# Mutating a minibinder against an acyl-CoA thioesterase

The binder covered a mixed surface on an acyl-CoA thioesterase from the PVC group: an exposed strand carrying acidic side chains, a neighboring helix with polar ones, and a hydrophobic patch between them. All structures and binding outcomes here were computed, not measured.

Target sequence: MEKADTVRFDNYKVIKPEDLNHYGYLFGGKLLQWVDEFSWIAASIEFPNHSFVTLEMDKVEFRRSVRQGAILQFAIEKIYQGRASVKYQVKVFVKNDPAENHHEIFRTNVTFVSVDSNQKIRPIFTH

Starting binder, 66 residues: DKEIVEYIVRRMYPLHIRDQRKNNGKVSEEGFERLLRFARRKYRAEGIADEYVDRAFDIFYKIFMQ

A model of the two together, with the target as the first chain:
Amino acid sequence: MEKADTVRFDNYKVIKPEDLNHYGYLFGGKLLQWVDEFSWIAASIEFPNHSFVTLEMDKVEFRRSVRQGAILQFAIEKIYQGRASVKYQVKVFVKNDPAENHHEIFRTNVTFVSVDSNQKIRPIFTH
Amino acid sequence: DKEIVEYIVRRMYPLHIRDQRKNNGKVSEEGFERLLRFARRKYRAEGIADEYVDRAFDIFYKIFMQ
């Protein structure tokens, strides 16, 4: 269901040699770093003039290796908003592999809390 | 049990991601051990045995150190 205050964000990454582990596949930690960063960007755009810190990330399962040259799409959408927290669902797709076209390779949820300059929880206010 | 381990994992992901970001995308053995010691202290205060923290950190090792 689409509402005026709900937006979807897409980000893309091309997997480069420096992103790979010694097996030649994308480091799990690198993927999670991008998931956190892109969802934080989505939160920051949707709720400007707020500071967010990541409270938790749902448990993830890496079912599929990602190789050099893959183009990943990160599809991000808010799925919950509380008084001082917001949760974004992040889905990841490989876009340039005919065998994997439109196949979701990873999904998680990231929860942020709004904080003040002293890292104390602060309610989320819209414009 | 498995539910306790998952609880720790969900809450500790942000700290590992933050540490990785501060160190140019890498997690050092020293940084990993520092977070493990922190997690043991934190979860002991909640009555959780070190065994569960250690199992959660086996998962983190595979994600961030391999």
């Amino acid at each position: 269901m689409e509402k005026a205050d709900t937006v979807r964000f897409d980000n893309y990454k091309v997997i480069k040699p420096e992103d790979l582990n010694h097996y030649g596949y994308l480091f799990g930690g690198k993927l999670l770093q991008w998931v956190d960063e892109f969802s934080w960007i989505a939160a920051s755009i949707e709720f400007p003039n707020h500071s967010f810190v990541t409270l938790e990330m749902d448990k993830v399962e890496f079912r599929r290796s990602v190789r050099q040259g893959a183009i990943l799409q990160f599809a991000i959408e808010k799925i919950y908003q509380g008084r001082a927290s917001v949760k974004y669902q992040v889905k990841v797709f490989v876009k340039n592999d005919p065998a994997e076209n439109h196949h979701e390779i990873f999904r998680t949820n990231v929860t942020f809390v709004s904080v003040d300059s002293n890292q104390k929880i602060r309610p989320i206010f819209t414009h | 049990d498995k539910e306790i381990v998952e609880y720790i994992v969900r809450r500790m992901y942000p700290l590992h991601i933050r540490d990785q970001r501060k160190n140019n995308g890498k997690v050092s053995e020293e940084g990993f051990e520092r977070l493990l010691r922190f997690a043991r202290r934190k979860y002991r205060a909640e009555g959780i045995a070190d065994e569960y923290v250690d199992r959660a950190f086996d998962i983190f090792y595979k994600i961030f150190m391999q």

Binder helix 1 supplied most of the starting interface, reaching from target E56 and K59 across L32 and M57 to Q33 and D36. The end of binder helix 3 rested against target G28, G29 and F62.

## R10→Q and R11→Y

Let's talk about R10→Q with R11→Y. The pair was predicted to hurt binding badly, and the starting design remained the current lead. Both helix 1 arginines had formed salt bridges with target E56, and the mutant could not be placed reliably on the target. Losing both positive charges beside an acidic strand was a likely cause.

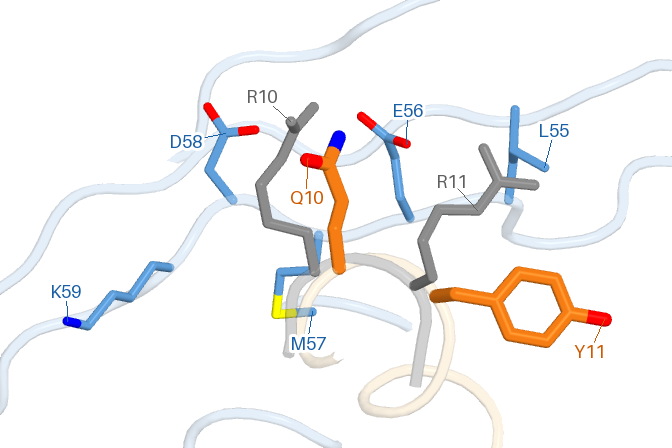
R10→Q and R11→Y overlaid on the earlier pose near target E56 and D58, with old side chains gray, new ones orange and target residues blue. Here and below, any dashes link polar atoms that lie close in one sampled model; the text counts only contacts that most of the models share.

## Q20→G and R21→K

The mutations modeled here were Q20→G and R21→K, late in helix 1, and they appeared to enhance binding. Both were carried forward. Glycine gave up hydrogen bonds to target Q33 and the G29 backbone, while lysine lay against target Q33 instead of pairing with D36. Binder N24, however, gained hydrogen bonds to target K30 and the E18 backbone. Removing the glutamine side chain may have let the following loop settle closer.

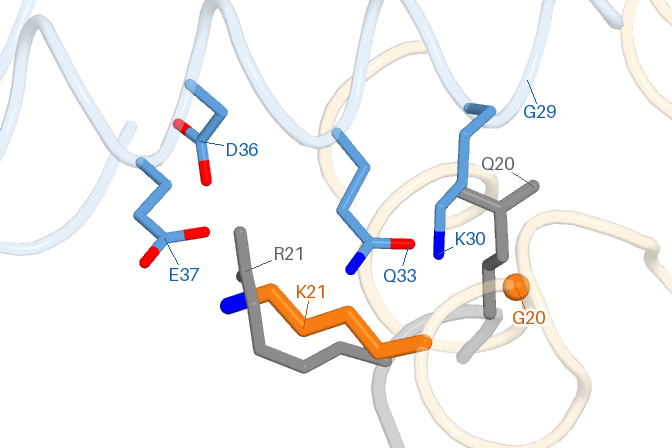
Q20→G and R21→K beside target G29, K30, Q33 and D36.

## R11→Y and N24→D

With R11→Y and N24→D in place, the binder was predicted to fall far short of the current lead, and both were dropped. No dependable binding arrangement emerged. Tyrosine could not reproduce the salt bridge to target E56, and aspartate lacked the amide NH that N24 had presumably offered to the backbone of target E18. Either loss could have mattered.

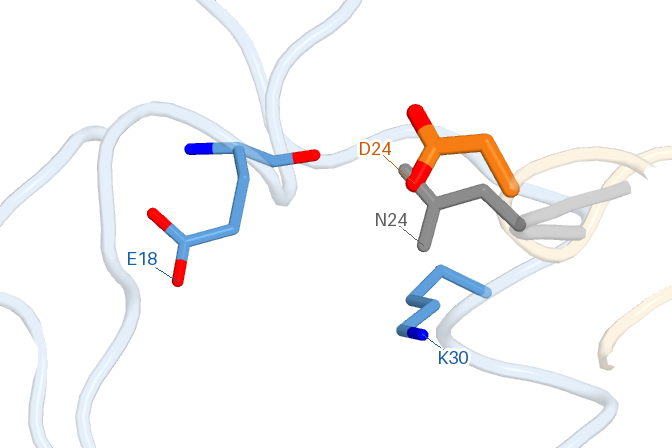
N24→D overlaid on the earlier pose, with target E18 and K30.

## R10→K and F64→E

The R10→K, F64→E mutant was expected to lose much of the current lead's affinity and was set aside. Its placement was uncertain. Binder R10 had paired with target E56 and lain along M57 and D58, a fit that lysine might miss despite its charge. In helix 3, F64 had covered target G29 and L32, a nonpolar spot probably ill suited to glutamate.

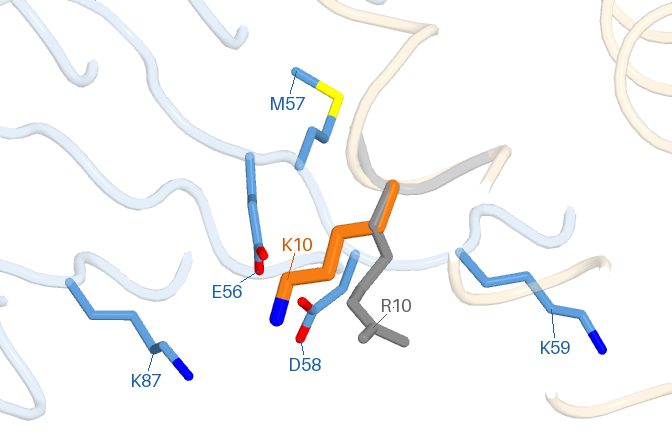
R10→K overlaid on the earlier pose, with target E56, M57 and D58.

## R10→L and G20→H

R10→L with G20→H was computed to be strongly unfavorable for binding, and the current lead stood. The complex had no well-defined geometry. Leucine could not pair with target E56, and histidine returned bulk to a position where glycine had only grazed target Q33. Lost charge, crowding or both may have been responsible.

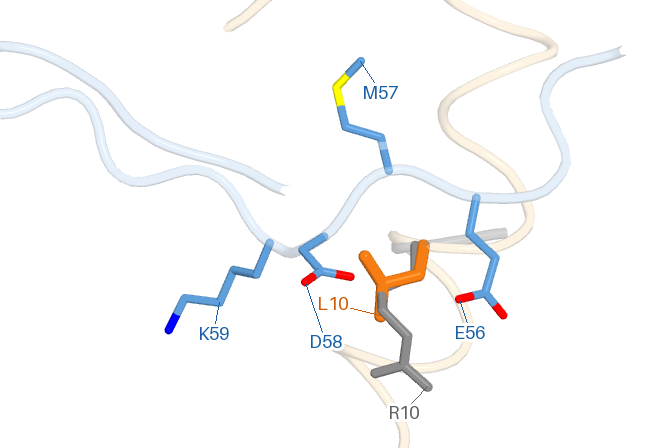
R10→L overlaid on the earlier pose, with target E56 through K59.

## R11→E, I17→G and I63→L

Consider R11→E, I17→G and I63→L. Together they severely hurt predicted binding and were discarded. The mutant had no reliable placement, but the old contacts suggested several problems. Glutamate would face the like charge of target E56, glycine removed the side chain covering target L32 and M57, and leucine reshaped the helix 3 contact with target G28 and F62.

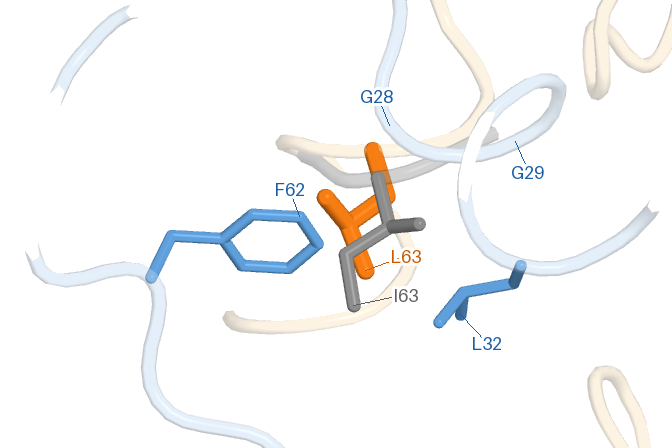
I63→L overlaid on the earlier pose, with target G28, G29, L32 and F62.

## P14→A, K21→R and I63→L

This model carried P14→A, K21→R and I63→L, which appeared to impair binding greatly. None was kept, and the bound position was unresolved. Binder P14 had touched target T54, and since proline often bends a helix, alanine may have altered the path of helix 1. Moving the side-chain branch at position 63 could also have spoiled the fit against target F62. K21→R merely restored the starting residue.

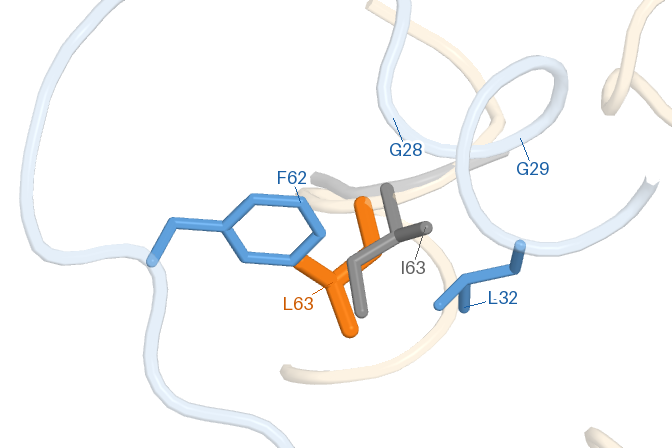
I63→L superimposed on the earlier pose beside target G28 and F62.

## K2→D and R10→E

With K2→D and R10→E in helix 1, the binder heavily underperformed the current lead in the prediction and was dropped. It found no convincing position on the target. K2 had made no steady contact, so suspicion fell mainly on R10→E, which would put a negative charge beside target E56 and D58, though the two mutations were not separated.

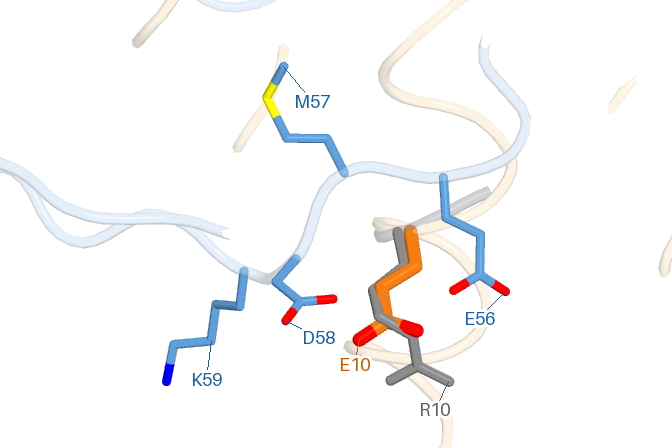
R10→E overlaid on the earlier pose, with target E56, M57 and D58.

## Y13→M

The Y13→M mutant was predicted to gain affinity and became the current lead. From the middle of helix 1, methionine met the same target residues as tyrosine (L32, M57 and V60) but lacked its hydrogen bond to the V60 backbone. A flexible nonpolar chain probably fitted this patch better than a rigid ring. Nearby, binder K21 gained a salt bridge with target D36, while I17 lost contact with target Q33.

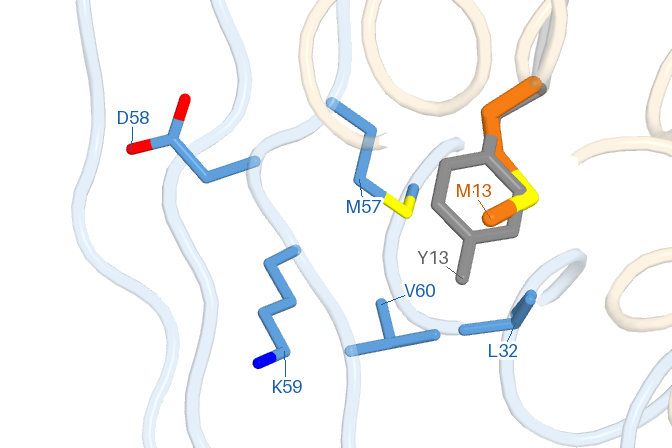
Y13→M against target L32, M57 and V60.

## P14→M, N24→R and K26→F

The combination of P14→M, N24→R and K26→F was highly unfavorable for modeled binding and was not kept. No trustworthy complex resulted. Binder P14 had sat against target T54 and E56, N24 had hydrogen-bonded to target E18 and K30, and loop residue K26 had leaned on target F27. The bulkier replacements may not have fitted, but none could be singled out.

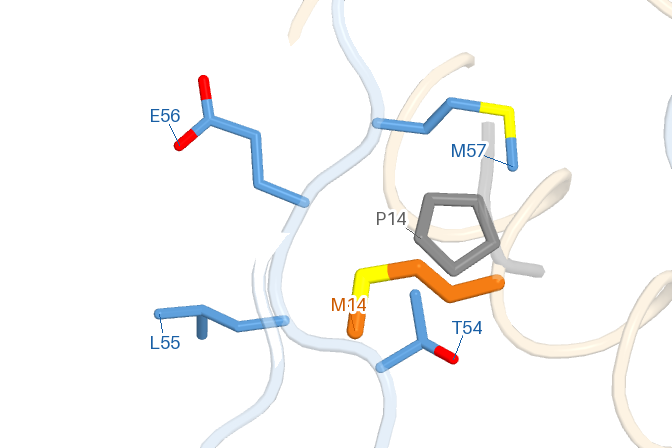
P14→M beside target T54 through M57.

## E6→D

Let's turn to E6→D. It left predicted binding about the same, so the current lead was retained. Early in helix 1, glutamate had formed a salt bridge with target K59, which the shorter aspartate only brushed. That peripheral pairing apparently contributed little, as is common for salt bridges exposed to water.

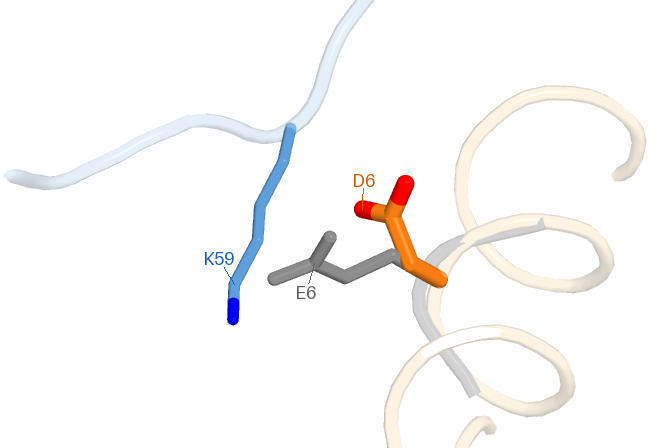
E6→D beside target K59.

## K26→A and Q66→Y

Modeled in this case were K26→A and Q66→Y, and they appeared to impair binding. Neither was carried forward. Alanine still contacted target F27, the C-terminal tyrosine only skimmed target N21 and F27, much as glutamine had, and binder I17 regained target Q33. These contacts did not clearly explain the decline, although alanine offered less surface to the aromatic ring.

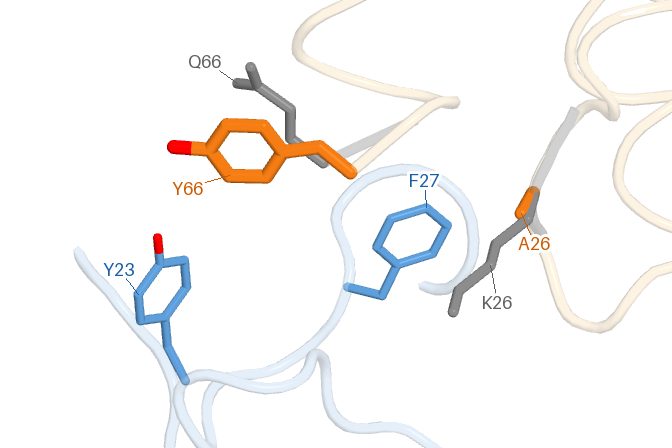
Q66→Y and K26→A near target Y23 and F27.

## E6→K, P14→T and F64→I

With E6→K, P14→T and F64→I in place, the binder was computed to lag far behind the current lead and was discarded. Its docking was unreliable. Lysine might have repelled target K59, threonine might have changed the helix shape beside target T54 and E56, and isoleucine lacked the flat ring that had covered target G29 and L32.

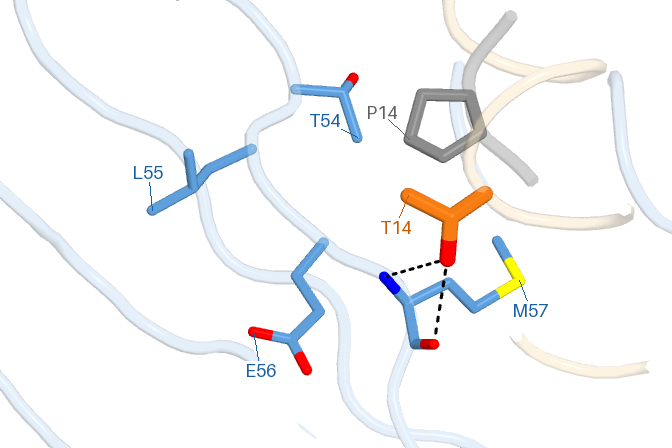
P14→T beside target T54 through M57.

## I17→G

The I17→G mutant was expected to lose a great deal of affinity, so isoleucine stayed. This helix 1 side chain had nestled among target L32, D36 and M57, and without it the binder had no dependable placement. Glycine probably left a cavity and may also have loosened the helix. This mutation alone could have accounted for the result of the earlier triple mutant containing it.

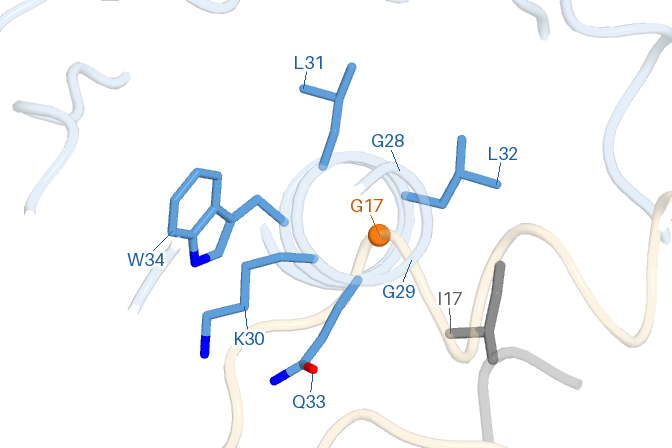
I17→G overlaid on the earlier pose, with target G28 through W34.

## E6→D, K21→R and K26→R

Together, E6→D, K21→R and K26→R were favorable for predicted binding, and all three entered the current lead. D6 again only grazed target K59. The arginines kept the lysines' partners, target Q33 and D36 for position 21 and target F27 for position 26, so no new contact explained the gain. Because E6→D alone had been neutral, one or both arginines probably helped. Their flat guanidinium groups can pair closely with a carboxylate or stack on a ring.

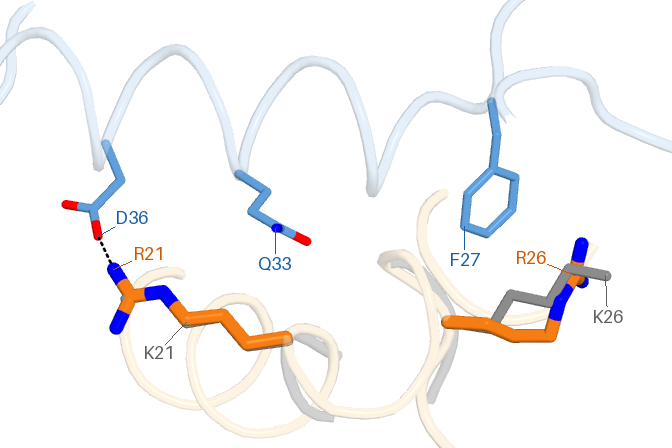
K21→R and K26→R with target F27, Q33 and D36.

## G25→H, R26→L and Q66→I

Let's talk about G25→H, R26→L and Q66→I. They were predicted to hurt binding sharply and were dropped. In the loop, the backbone of G25 had hydrogen-bonded to target Q33, which histidine scarcely reached. Leucine contacted target F27 and G29, and the terminal isoleucine stayed marginal. Added contacts from binder R10 to target E56 and from F64 to target L32 did not compensate. The loop may have needed glycine's backbone freedom, the charge at position 26, or both.

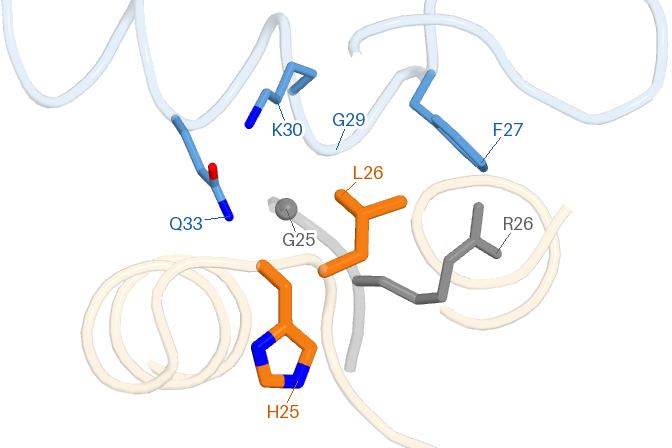
R26→L and G25→H with target F27, G29, K30 and Q33.

## R10→K, N24→W and F64→I

This model combined R10→K, N24→W and F64→I, which appeared to impair binding severely, leaving the current lead unchanged. The mutant could not be positioned with confidence. Lysine altered the group pairing with target E56, tryptophan replaced a small amide bonded to target E18 and K30, and isoleucine removed the ring over target G29. Any of these could have contributed.

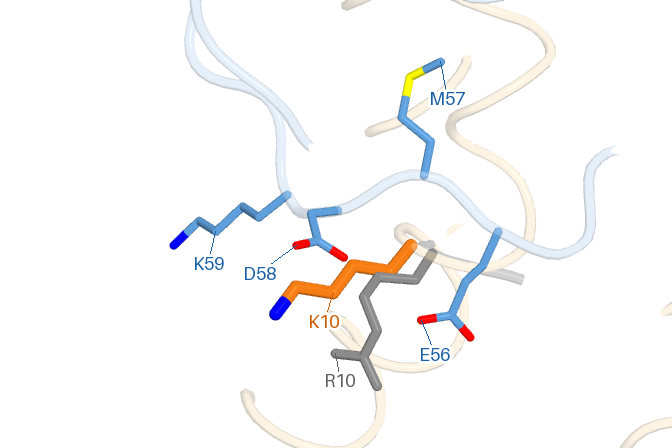
R10→K superimposed on the earlier pose, with target E56 through K59.

## The resulting design

The best design carried E6→D, Y13→M, Q20→G and K26→R, with position 21 back at its original arginine. Its predicted binding was far better than that of the starting binder, and its interface was modeled with confidence.

Final sequence: DKEIVDYIVRRMMPLHIRDGRKNNGRVSEEGFERLLRFARRKYRAEGIADEYVDRAFDIFYKIFMQ

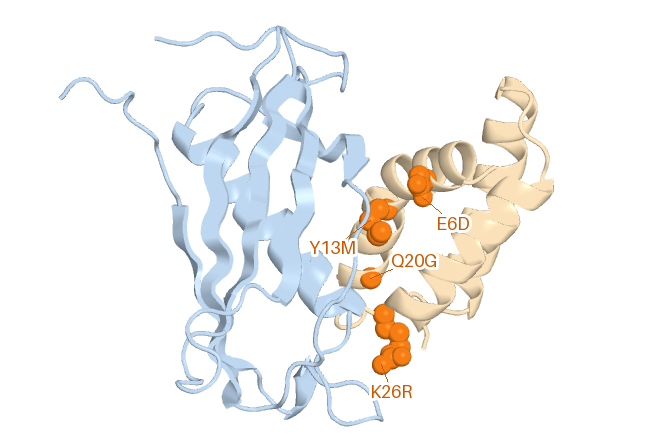
The whole final complex, with the target pale blue, the binder pale orange and side chains that differ from the start as orange spheres.

## What the predictions favored on this target

The clearest preference was for nonpolar side chains over target L32 and M57. Single mutations favored methionine over tyrosine at binder position 13, and strongly favored isoleucine over glycine at 17. By contrast, the salt bridge from position 6 to target K59 looked dispensable.

The remaining evidence came from combined mutations and was less certain. The predictions favored arginines at binder positions 10 and 11 facing target E56, at 21 facing target D36, and at 26 against target F27. They also favored proline at 14, glycines at 20 and 25, and a small hydrogen-bonding amide at 24, with I63 and F64 covering the target surface around G28 and G29.

The changes to avoid, as far as these predictions went, were hollowing out the hydrophobic center, removing or reversing positive charge along the target's acidic strand, and crowding the binder's loop with bulky residues at 24 or 25.